A surface that mixes oily and charged side chains poses a chemical problem: a binder must cover the nonpolar patches without stranding the charges away from water. This site on the seed plant ribonuclease P/MRP protein subunit POP5 is such a surface, formed mainly by a helix and neighboring strands. Every structure and binding effect described here is computed, not measured.

Target sequence: MVVYKHRYLVLEIYLNPDREDKDDGAFSDVAITIAIKQSLEANFGEHGLAASLIRLKVQYFNPVTKLCIVRCLRREYQKIWCAITLITSIGNCPAFFNLLDLNGSIRSCKKYALKYDKAKFALYNLMQGGRQCEEVHKLAFNCFEKIKRLEG

Starting 66-residue minibinder: MSAVVEKFLKLPPEDRKKAIEAYEEFVETLEEIYRDAKKDGSEGAENILQRIIYVIRILRRLKAAQ

Predicted structure:
């Protein structure tokens, strides 16, 4: 029986401040995964990419708050963290990652993610002038529920 | 001028006060996360501190634009 030891990176994605605020970038788990793989290959070669792919997964992404949780092998996390910090775009959209937490437990990540996302959604809602799109509220609520159901 | 300041200036004055209060609460939330990370010896603690500094700079700009 193989037991994998993981690390979880809690990441914030932010856009270039020089971009217009209406270009929210339709990021997805797939787009984020591609960006990470491209950075791993560019900086560590094909062998570095292949080793890092083992157990690599975007566990969570909130498209409103731009919070992301990435699972990886414990022995690969520094390489993956380095590759992530070198990312300057997701697809054709300039974007950057900031590490908020590094943890061996998904349960600890869920605590931080829930606190962060609730606080940031409240800011987002207020900055829209109190106007709320029902679709955005539903999306945020679904994301909060996804955090609660995450399993390691 | 950043997009955050531009959106802030479009708000009615009473909503600007609420936005500043919400940013202050967000800073407090990040500070709680930071203290927990330091207590746990988390390698990410310094990155949280850098995020706190960044949000405080935004908050200062909003207060000045108010």
């Amino acid at each position: 029986m193989v037991v994998y030891k993981h690390r979880y990176l809690v990441l914030e994605i932010y856009l270039n401040p020089d971009r217009e605020d209406k270009d929210d970038g339709a990021f997805s788990d797939v787009a984020i995964t591609i960006a990470i793989k491209q950075s791993l290959e560019a900086n560590f070669g094909e062998h570095g990419l292949a080793a890092s792919l083992i157990r690599l997964k975007v566990q969570y992404f909130n498209p409103v708050t731009k919070l992301c949780i990435v699972r990886c092998l414990r022995r690969e996390y520094q390489k993956i963290w380095c590759a992530i910090t070198l990312i300057t775009s997701i697809g054709n959209c300039p974007a950057f990652f900031n590490l908020l937490d590094l943890n061996g437990s998904i349960r600890s990540c869920k605590k931080y993610a829930l606190k962060y996302d609730k606080a940031k959604f409240a800011l987002y809602n207020l900055m829209q002038g109190g106007r709320q799109c029902e679709e955005v509220h539903k999306l945020a609520f679904n994301c909060f529920e996804k955090i609660k159901r995450l399993e390691g | 001028m950043s997009a955050v300041v531009e959106k802030f200036l479009k708000l009615p004055p009473e909503d600007r006060k609420k936005a500043i209060e919400a940013y202050e609460e967000f800073v407090e939330t990040l500070e709680e996360i930071y203290r927990d990370a330091k207590k746990d010896g988390s390698e990410g603690a310094e990155n949280i501190l850098q995020r706190i500094i960044y949000v405080i700079r935004i908050l200062r700009r909003l207060k000045a634009a108010q």

Substitutions are always in the binder, and each mutant is compared with the working design, the best one up to that point.

What does F26Y/L30I do to the starting design?

Prediction: Binding is weaker. Binder Phe26 sits among target Tyr116, Ala119, Lys120 and Leu123, and binder Leu30 also rests on Tyr116. The mutant cannot be placed reliably, so whether the added hydroxyl or the shifted branch is responsible remains open.

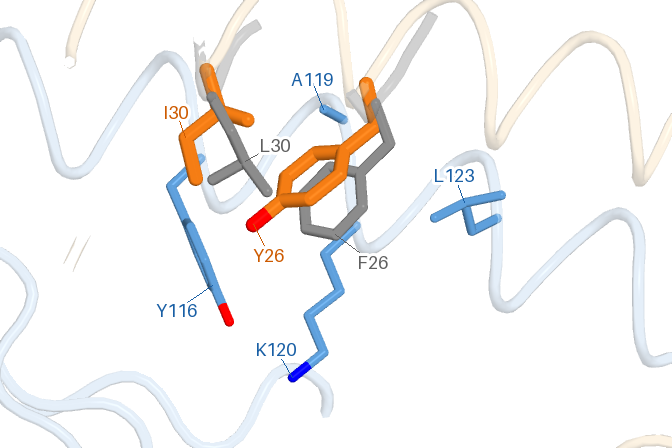
F26Y/L30I laid onto the earlier pose near target Tyr116, Ala119, Lys120 and Leu123, with old side chains gray, new ones orange and target residues blue. Throughout, dashed lines are the polar contacts of just the one model drawn; the text goes by what most predictions agree on, which may be fewer bonds.

What happens when D40R reverses a charge on the binder's second helix?

Prediction: The mutant is expected to be a much stronger binder. Asp40 only grazes target Tyr112, whereas Arg40 forms a salt bridge with target Asp101 and a hydrogen bond to the Leu102 backbone. Reaching that acidic strand with a long, positive side chain probably outweighs the lost packing of binder Asn47 on target Leu99. D40R enters the working design.

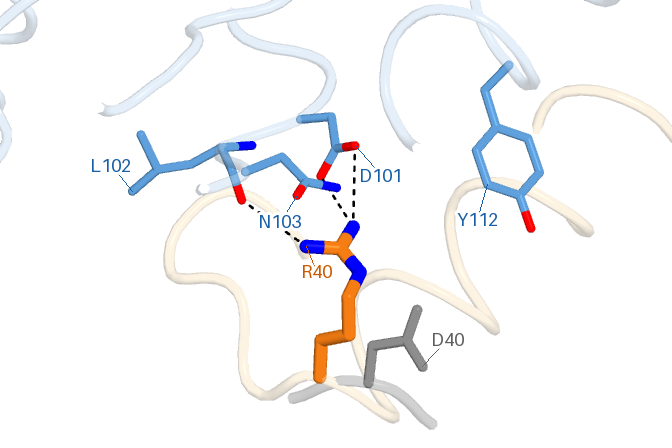
D40R with target Asp101, Leu102, Asn103 and Tyr112.

How does D36T fare, one turn back along that helix?

Prediction: It comes out far behind. Like Asp36, Thr36 lies against target Tyr112, and it adds a hydrogen bond to that residue, while binder Phe26 loses touch with target Leu123. An extra hydrogen bond evidently does not guarantee a better interface.

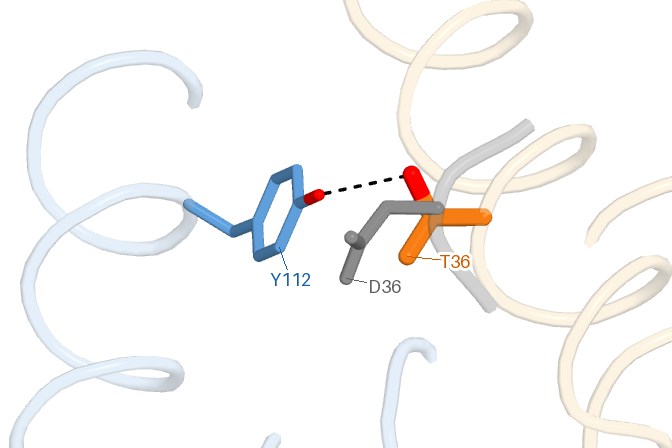
D36T beside target Tyr112.

What about Y23A/D36M?

Prediction: Affinity falls sharply. The pair removes the binder ring resting on target Leu123 and puts a nonpolar chain in place of the aspartate beside target Tyr112. No dependable binding arrangement emerges, and the two effects cannot be separated.

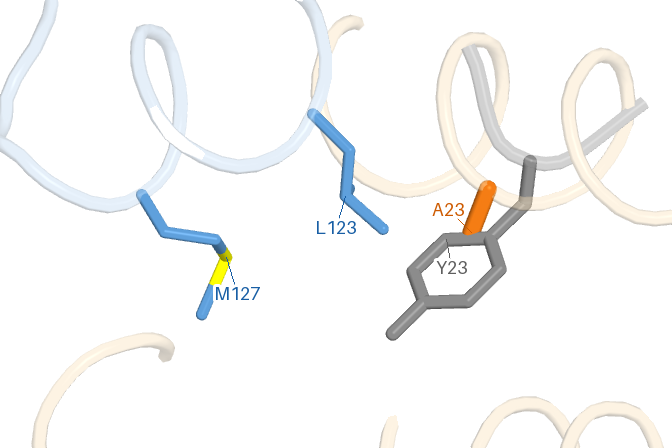
Y23A near target Leu123 and Met127.

What is the effect of L30A/D36E?

Prediction: Binding is much weaker. Ala30 loses the leucine's hold on target Tyr116, while Glu36 packs on target Tyr112 and hydrogen-bonds to it. Other contacts rearrange, with binder Ala22 shifting from target Leu123 to Leu126. Keeping the negative charge at 36 is not enough here, though the loss of Leu30 could account for the result.

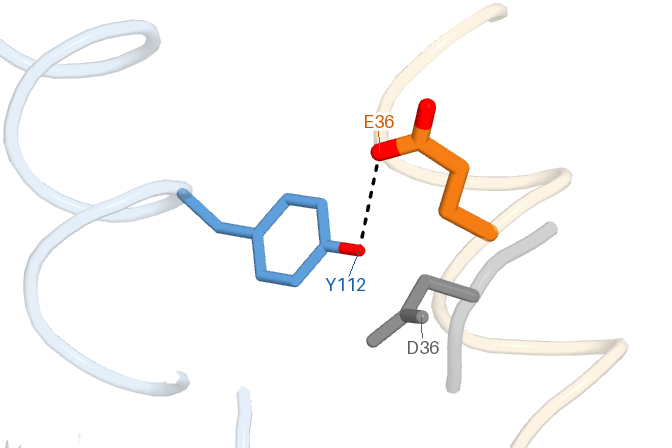
D36E beside target Tyr112.

Where does Y23M/E43G leave the binder?

Prediction: It comes out well behind, with its position on the target uncertain. In the working design, Tyr23 covers target Leu123, and loop residue Glu43 lies on target Tyr77 and Trp81, hydrogen-bonding to Tyr77. Methionine lacks the flat ring and glycine may loosen the loop, so either could contribute.

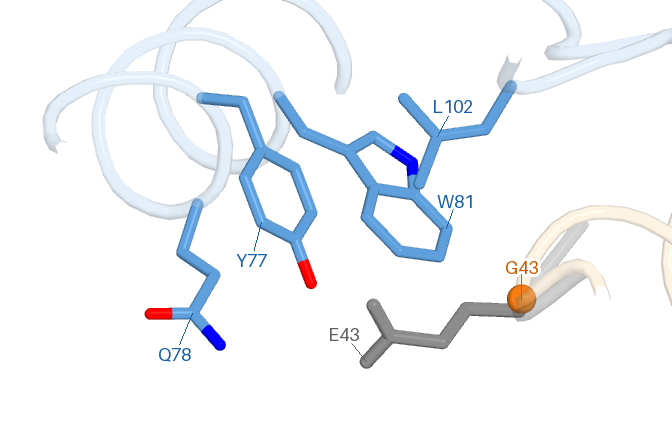
E43G laid onto the earlier pose near target Tyr77, Gln78, Trp81 and Leu102.

What follows from I33Y/R40S?

Prediction: Affinity drops steeply, and the modelled complex is unreliable. Serine has neither the charge nor the length with which Arg40 engages target Asp101. Tyrosine may also crowd the spot where binder Ile33 meets target Tyr112.

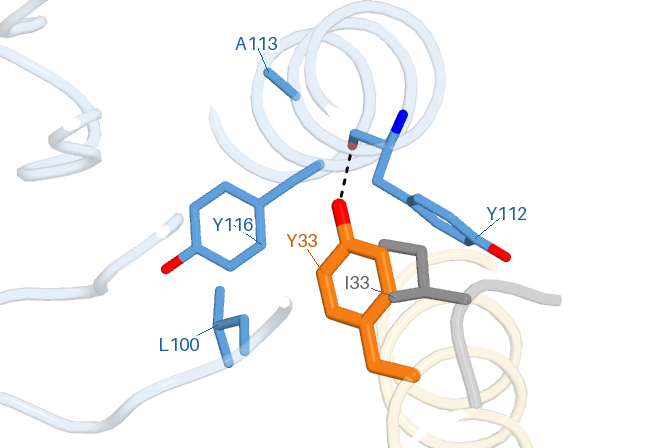
I33Y among target Leu100, Tyr112, Ala113 and Tyr116.

How does A3F/K18A compare?

Prediction: The mutant is expected to be a weaker binder. Ala3, in the binder's first helix, packs on target Glu20, but the larger Phe3 only skims Glu20 and Asp21, an acidic loop with little to offer a nonpolar ring. Ala18 also gives up most of the lysine's contact with target Leu126. Either loss may matter.

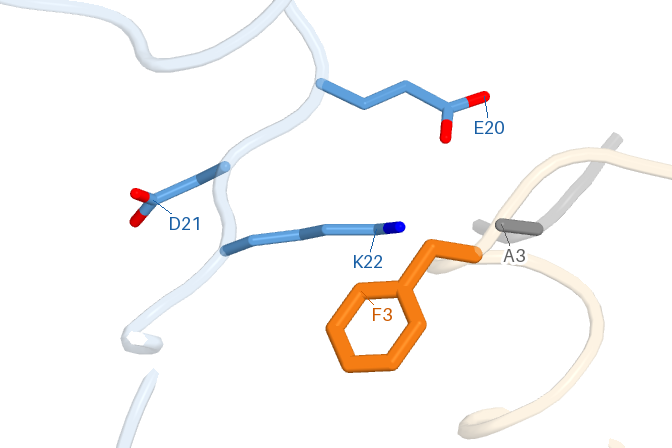
A3F near target Glu20, Asp21 and Lys22.

What does the charge swap E32K do?

Prediction: It weakens binding. Binder Glu32 lies against target Tyr112 and Lys115 and forms a salt bridge with the latter. Lys32 gives up these contacts and puts a positive charge near Lys115, so the likely cause is attraction turned into repulsion.

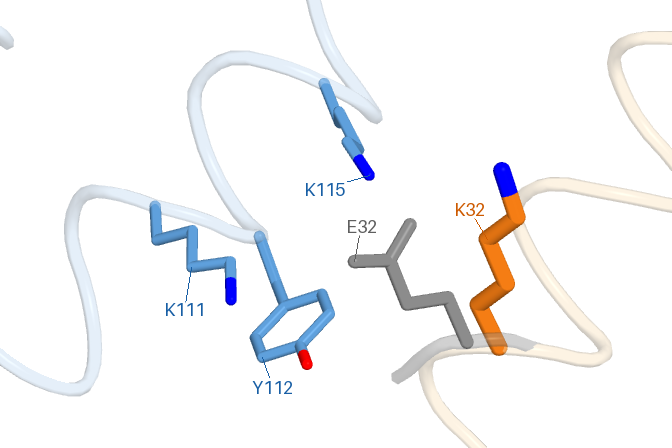
E32K with target Lys111, Tyr112 and Lys115.

And the pair D36A/R40M?

Prediction: Binding is far weaker, and no trustworthy fit is found. Methionine is long but cannot reproduce arginine's bonds to target Asp101 and the Leu102 backbone, while alanine offers less to target Tyr112. Since D36T alone is costly, the blame need not lie wholly at position 40.

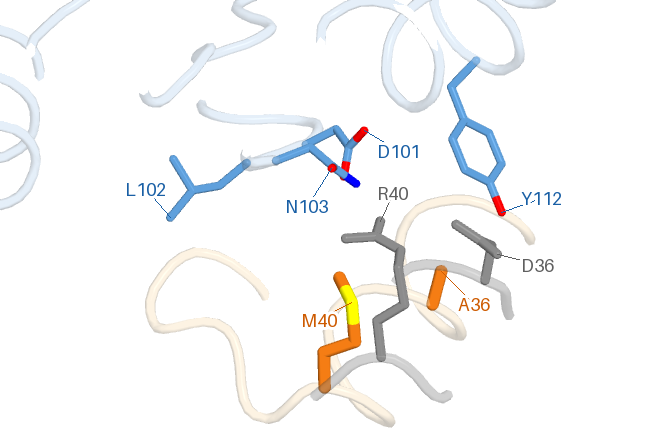
D36A/R40M near target Asp101, Leu102, Asn103 and Tyr112.

How does the binder respond to Y23F/R40H?

Prediction: Affinity falls a long way, leaving the binding geometry in doubt. Phenylalanine retains a ring that could cover target Leu123, but histidine is shorter than arginine and mostly uncharged, a poor partner for target Asp101. That makes R40H the likelier cause, although Y23F is not tested alone.

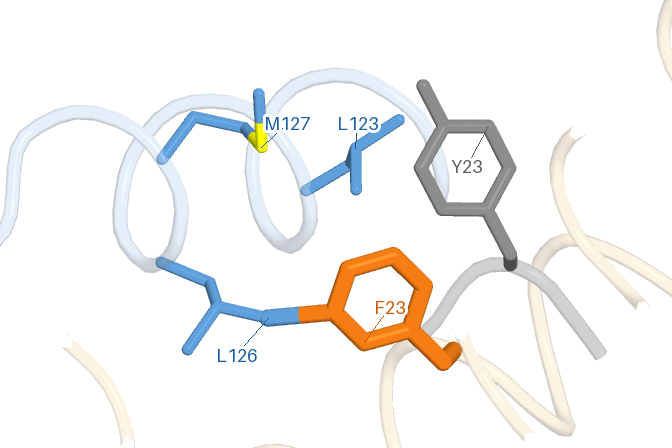
Y23F near target Leu123, Leu126 and Met127.

What comes of F8W/E43P, at opposite ends of the interface?

Prediction: The mutant comes out ahead. Binder Phe8 scarcely reaches target Met127, while the larger Trp8 covers both Leu126 and Met127. Pro43 gives up the glutamate's contacts with target Tyr77 and nestles against Trp81, Leu99 and Leu102. Nearby, binder Ser42 and Asn47 gain hydrogen bonds to target Asp101 and Asn98, respectively. Better nonpolar coverage at either end could explain the gain, and both substitutions are carried forward.

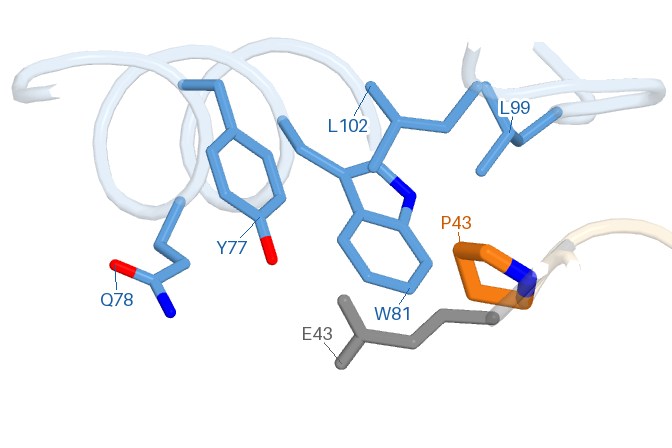
E43P with target Tyr77, Gln78, Trp81, Leu99 and Leu102.

What happens with F26W/P43W?

Prediction: Binding is much weaker, with no convincing placement on the target. Binder Phe26 already fits against the target helix, as Pro43 does against target Trp81, Leu99 and Leu102. Tryptophan may be too bulky at either spot, and replacing proline also frees the loop backbone.

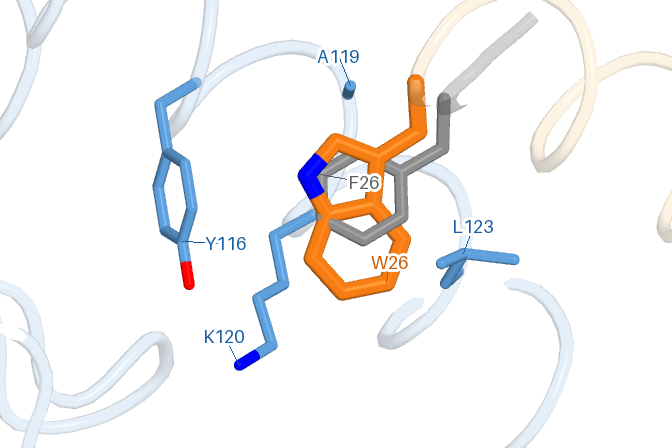
F26W near target Tyr116, Ala119, Lys120 and Leu123.

What about K18E on its own?

Prediction: Affinity falls. Binder Glu18 rests on target Leu126 just as the lysine does, so the contacts do not explain the decline.

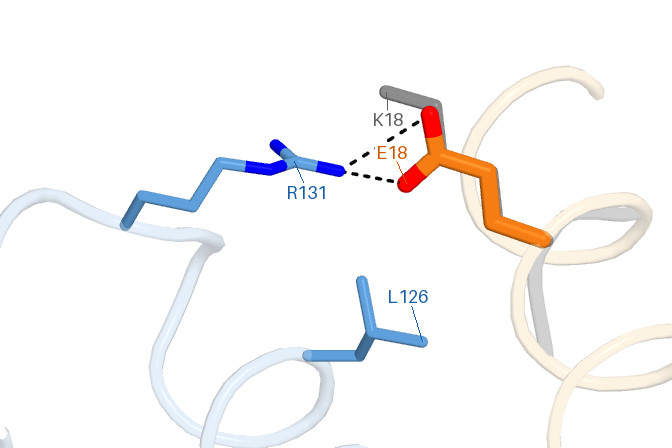
K18E near target Leu126 and Arg131.

How do the smaller side chains of F26L/I48V perform?

Prediction: Binding is about the same, and the working design stands. Leu26 keeps target Tyr116, Ala119 and Lys120 but loses Leu123, while Val48 still meets target Leu100. Binder Thr29 picks up a contact with Tyr116, which may compensate. In this combination, an aromatic ring at 26 is dispensable.

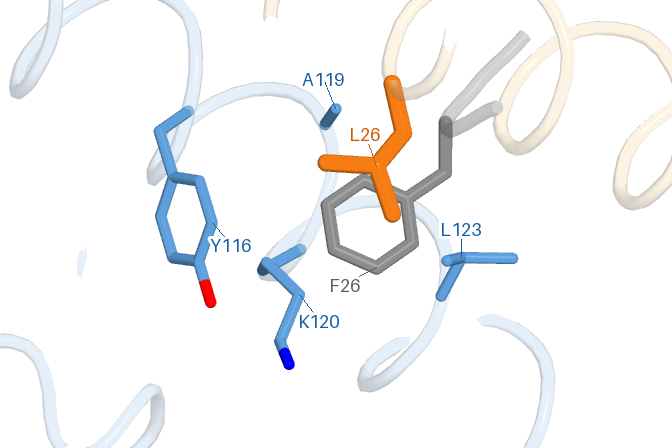
F26L with target Tyr116, Ala119, Lys120 and Leu123.

What difference does K18N/I48L make?

Prediction: Affinity is essentially unchanged, and neither substitution is kept. Binder Asn18 maintains the contact with target Leu126, and Leu48 the one with target Leu100. Position 18 apparently need not be positive, and position 48 seems to accept several branched, nonpolar shapes.

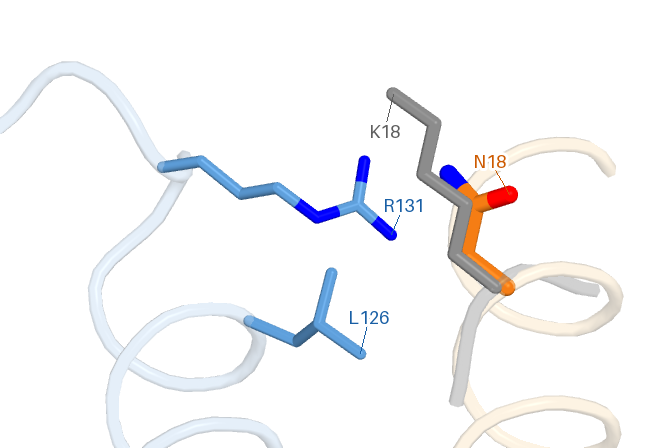
K18N near target Leu126 and Arg131.

What is the result of A22L/R51E?

Prediction: The pair strengthens binding. Binder Ala22 touches only target Leu123, whereas Leu22 spans Ala122, Leu123 and Leu126. On the binder's third helix, Glu51 trades arginine's salt bridge with target Glu12 for packing and a hydrogen bond with target Tyr116, and binder Ile33 now reaches that ring too. These gains seem to outweigh having like charges close together at Glu51 and Glu12. Both substitutions join the working design, with their separate shares unknown.

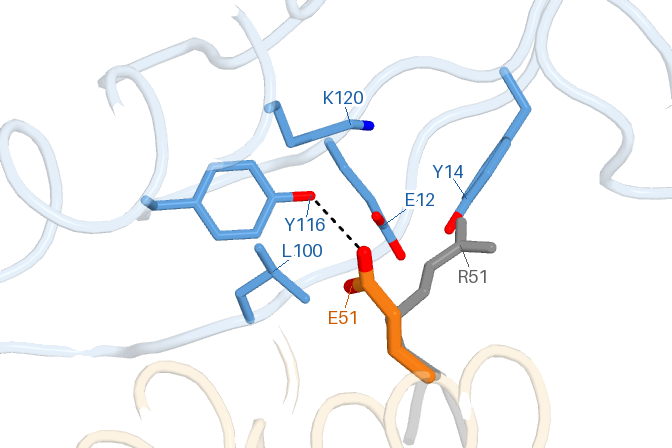
R51E with target Glu12, Tyr14, Leu100, Tyr116 and Lys120.

How does F26M fare?

Prediction: The mutant is expected to be a weaker binder. Met26 keeps target Tyr116, Ala119 and Leu123 but loses Lys120. Binder Leu22 also leaves target Leu126, and binder Ile33 leaves Tyr116, although binder Thr29 gains contacts. Flexible methionine may support the surrounding packing less well than phenylalanine or leucine.

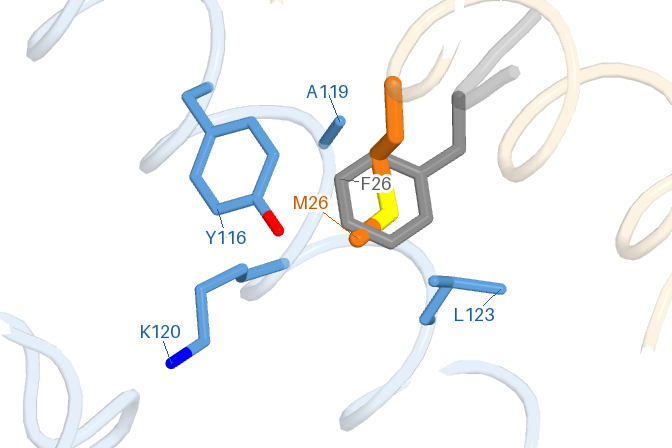
F26M with target Tyr116, Ala119, Lys120 and Leu123.

The best design overall carries F8W/A22L/D40R/E43P/R51E. It is predicted to bind far more strongly than the starting design, and its interface is modelled with confidence.

Final sequence: MSAVVEKWLKLPPEDRKKAIELYEEFVETLEEIYRDAKKRGSPGAENILQEIIYVIRILRRLKAAQ

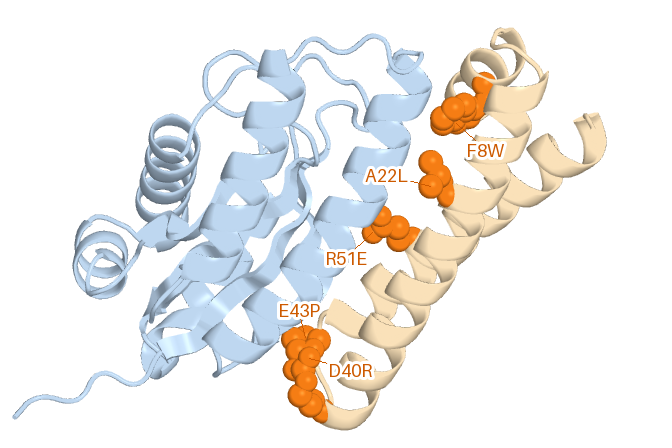
The final complex, with the target pale blue, the binder pale orange and the side chains that differ from the start as orange spheres.

The predictions favor a binder that covers the target helix with nonpolar side chains: Trp8 and Leu22 around target Leu123, Leu126 and Met127, Tyr23 on Leu123, Phe26 at the center, and Leu30 and Ile33 on Tyr116. At the target strands, they favor compact Pro43 in the nonpolar patch by Trp81, with isoleucine, leucine or valine at 48 over Leu100. Some of these preferences rest only on paired substitutions.

Among charged positions, the clearest predicted preferences are for Arg40 opposite target Asp101 and Glu32 opposite target Lys115. Asp36 is best left in place, since no mutant that alters it keeps up, and Glu51 fits against target Tyr116 in a design that also has Leu22. The predictions argue against lysine at 32, glutamate at 18, methionine at 26 and threonine at 36. Less certainly, they also disfavor replacing Arg40 or Tyr23, or putting larger rings at 26 and 43.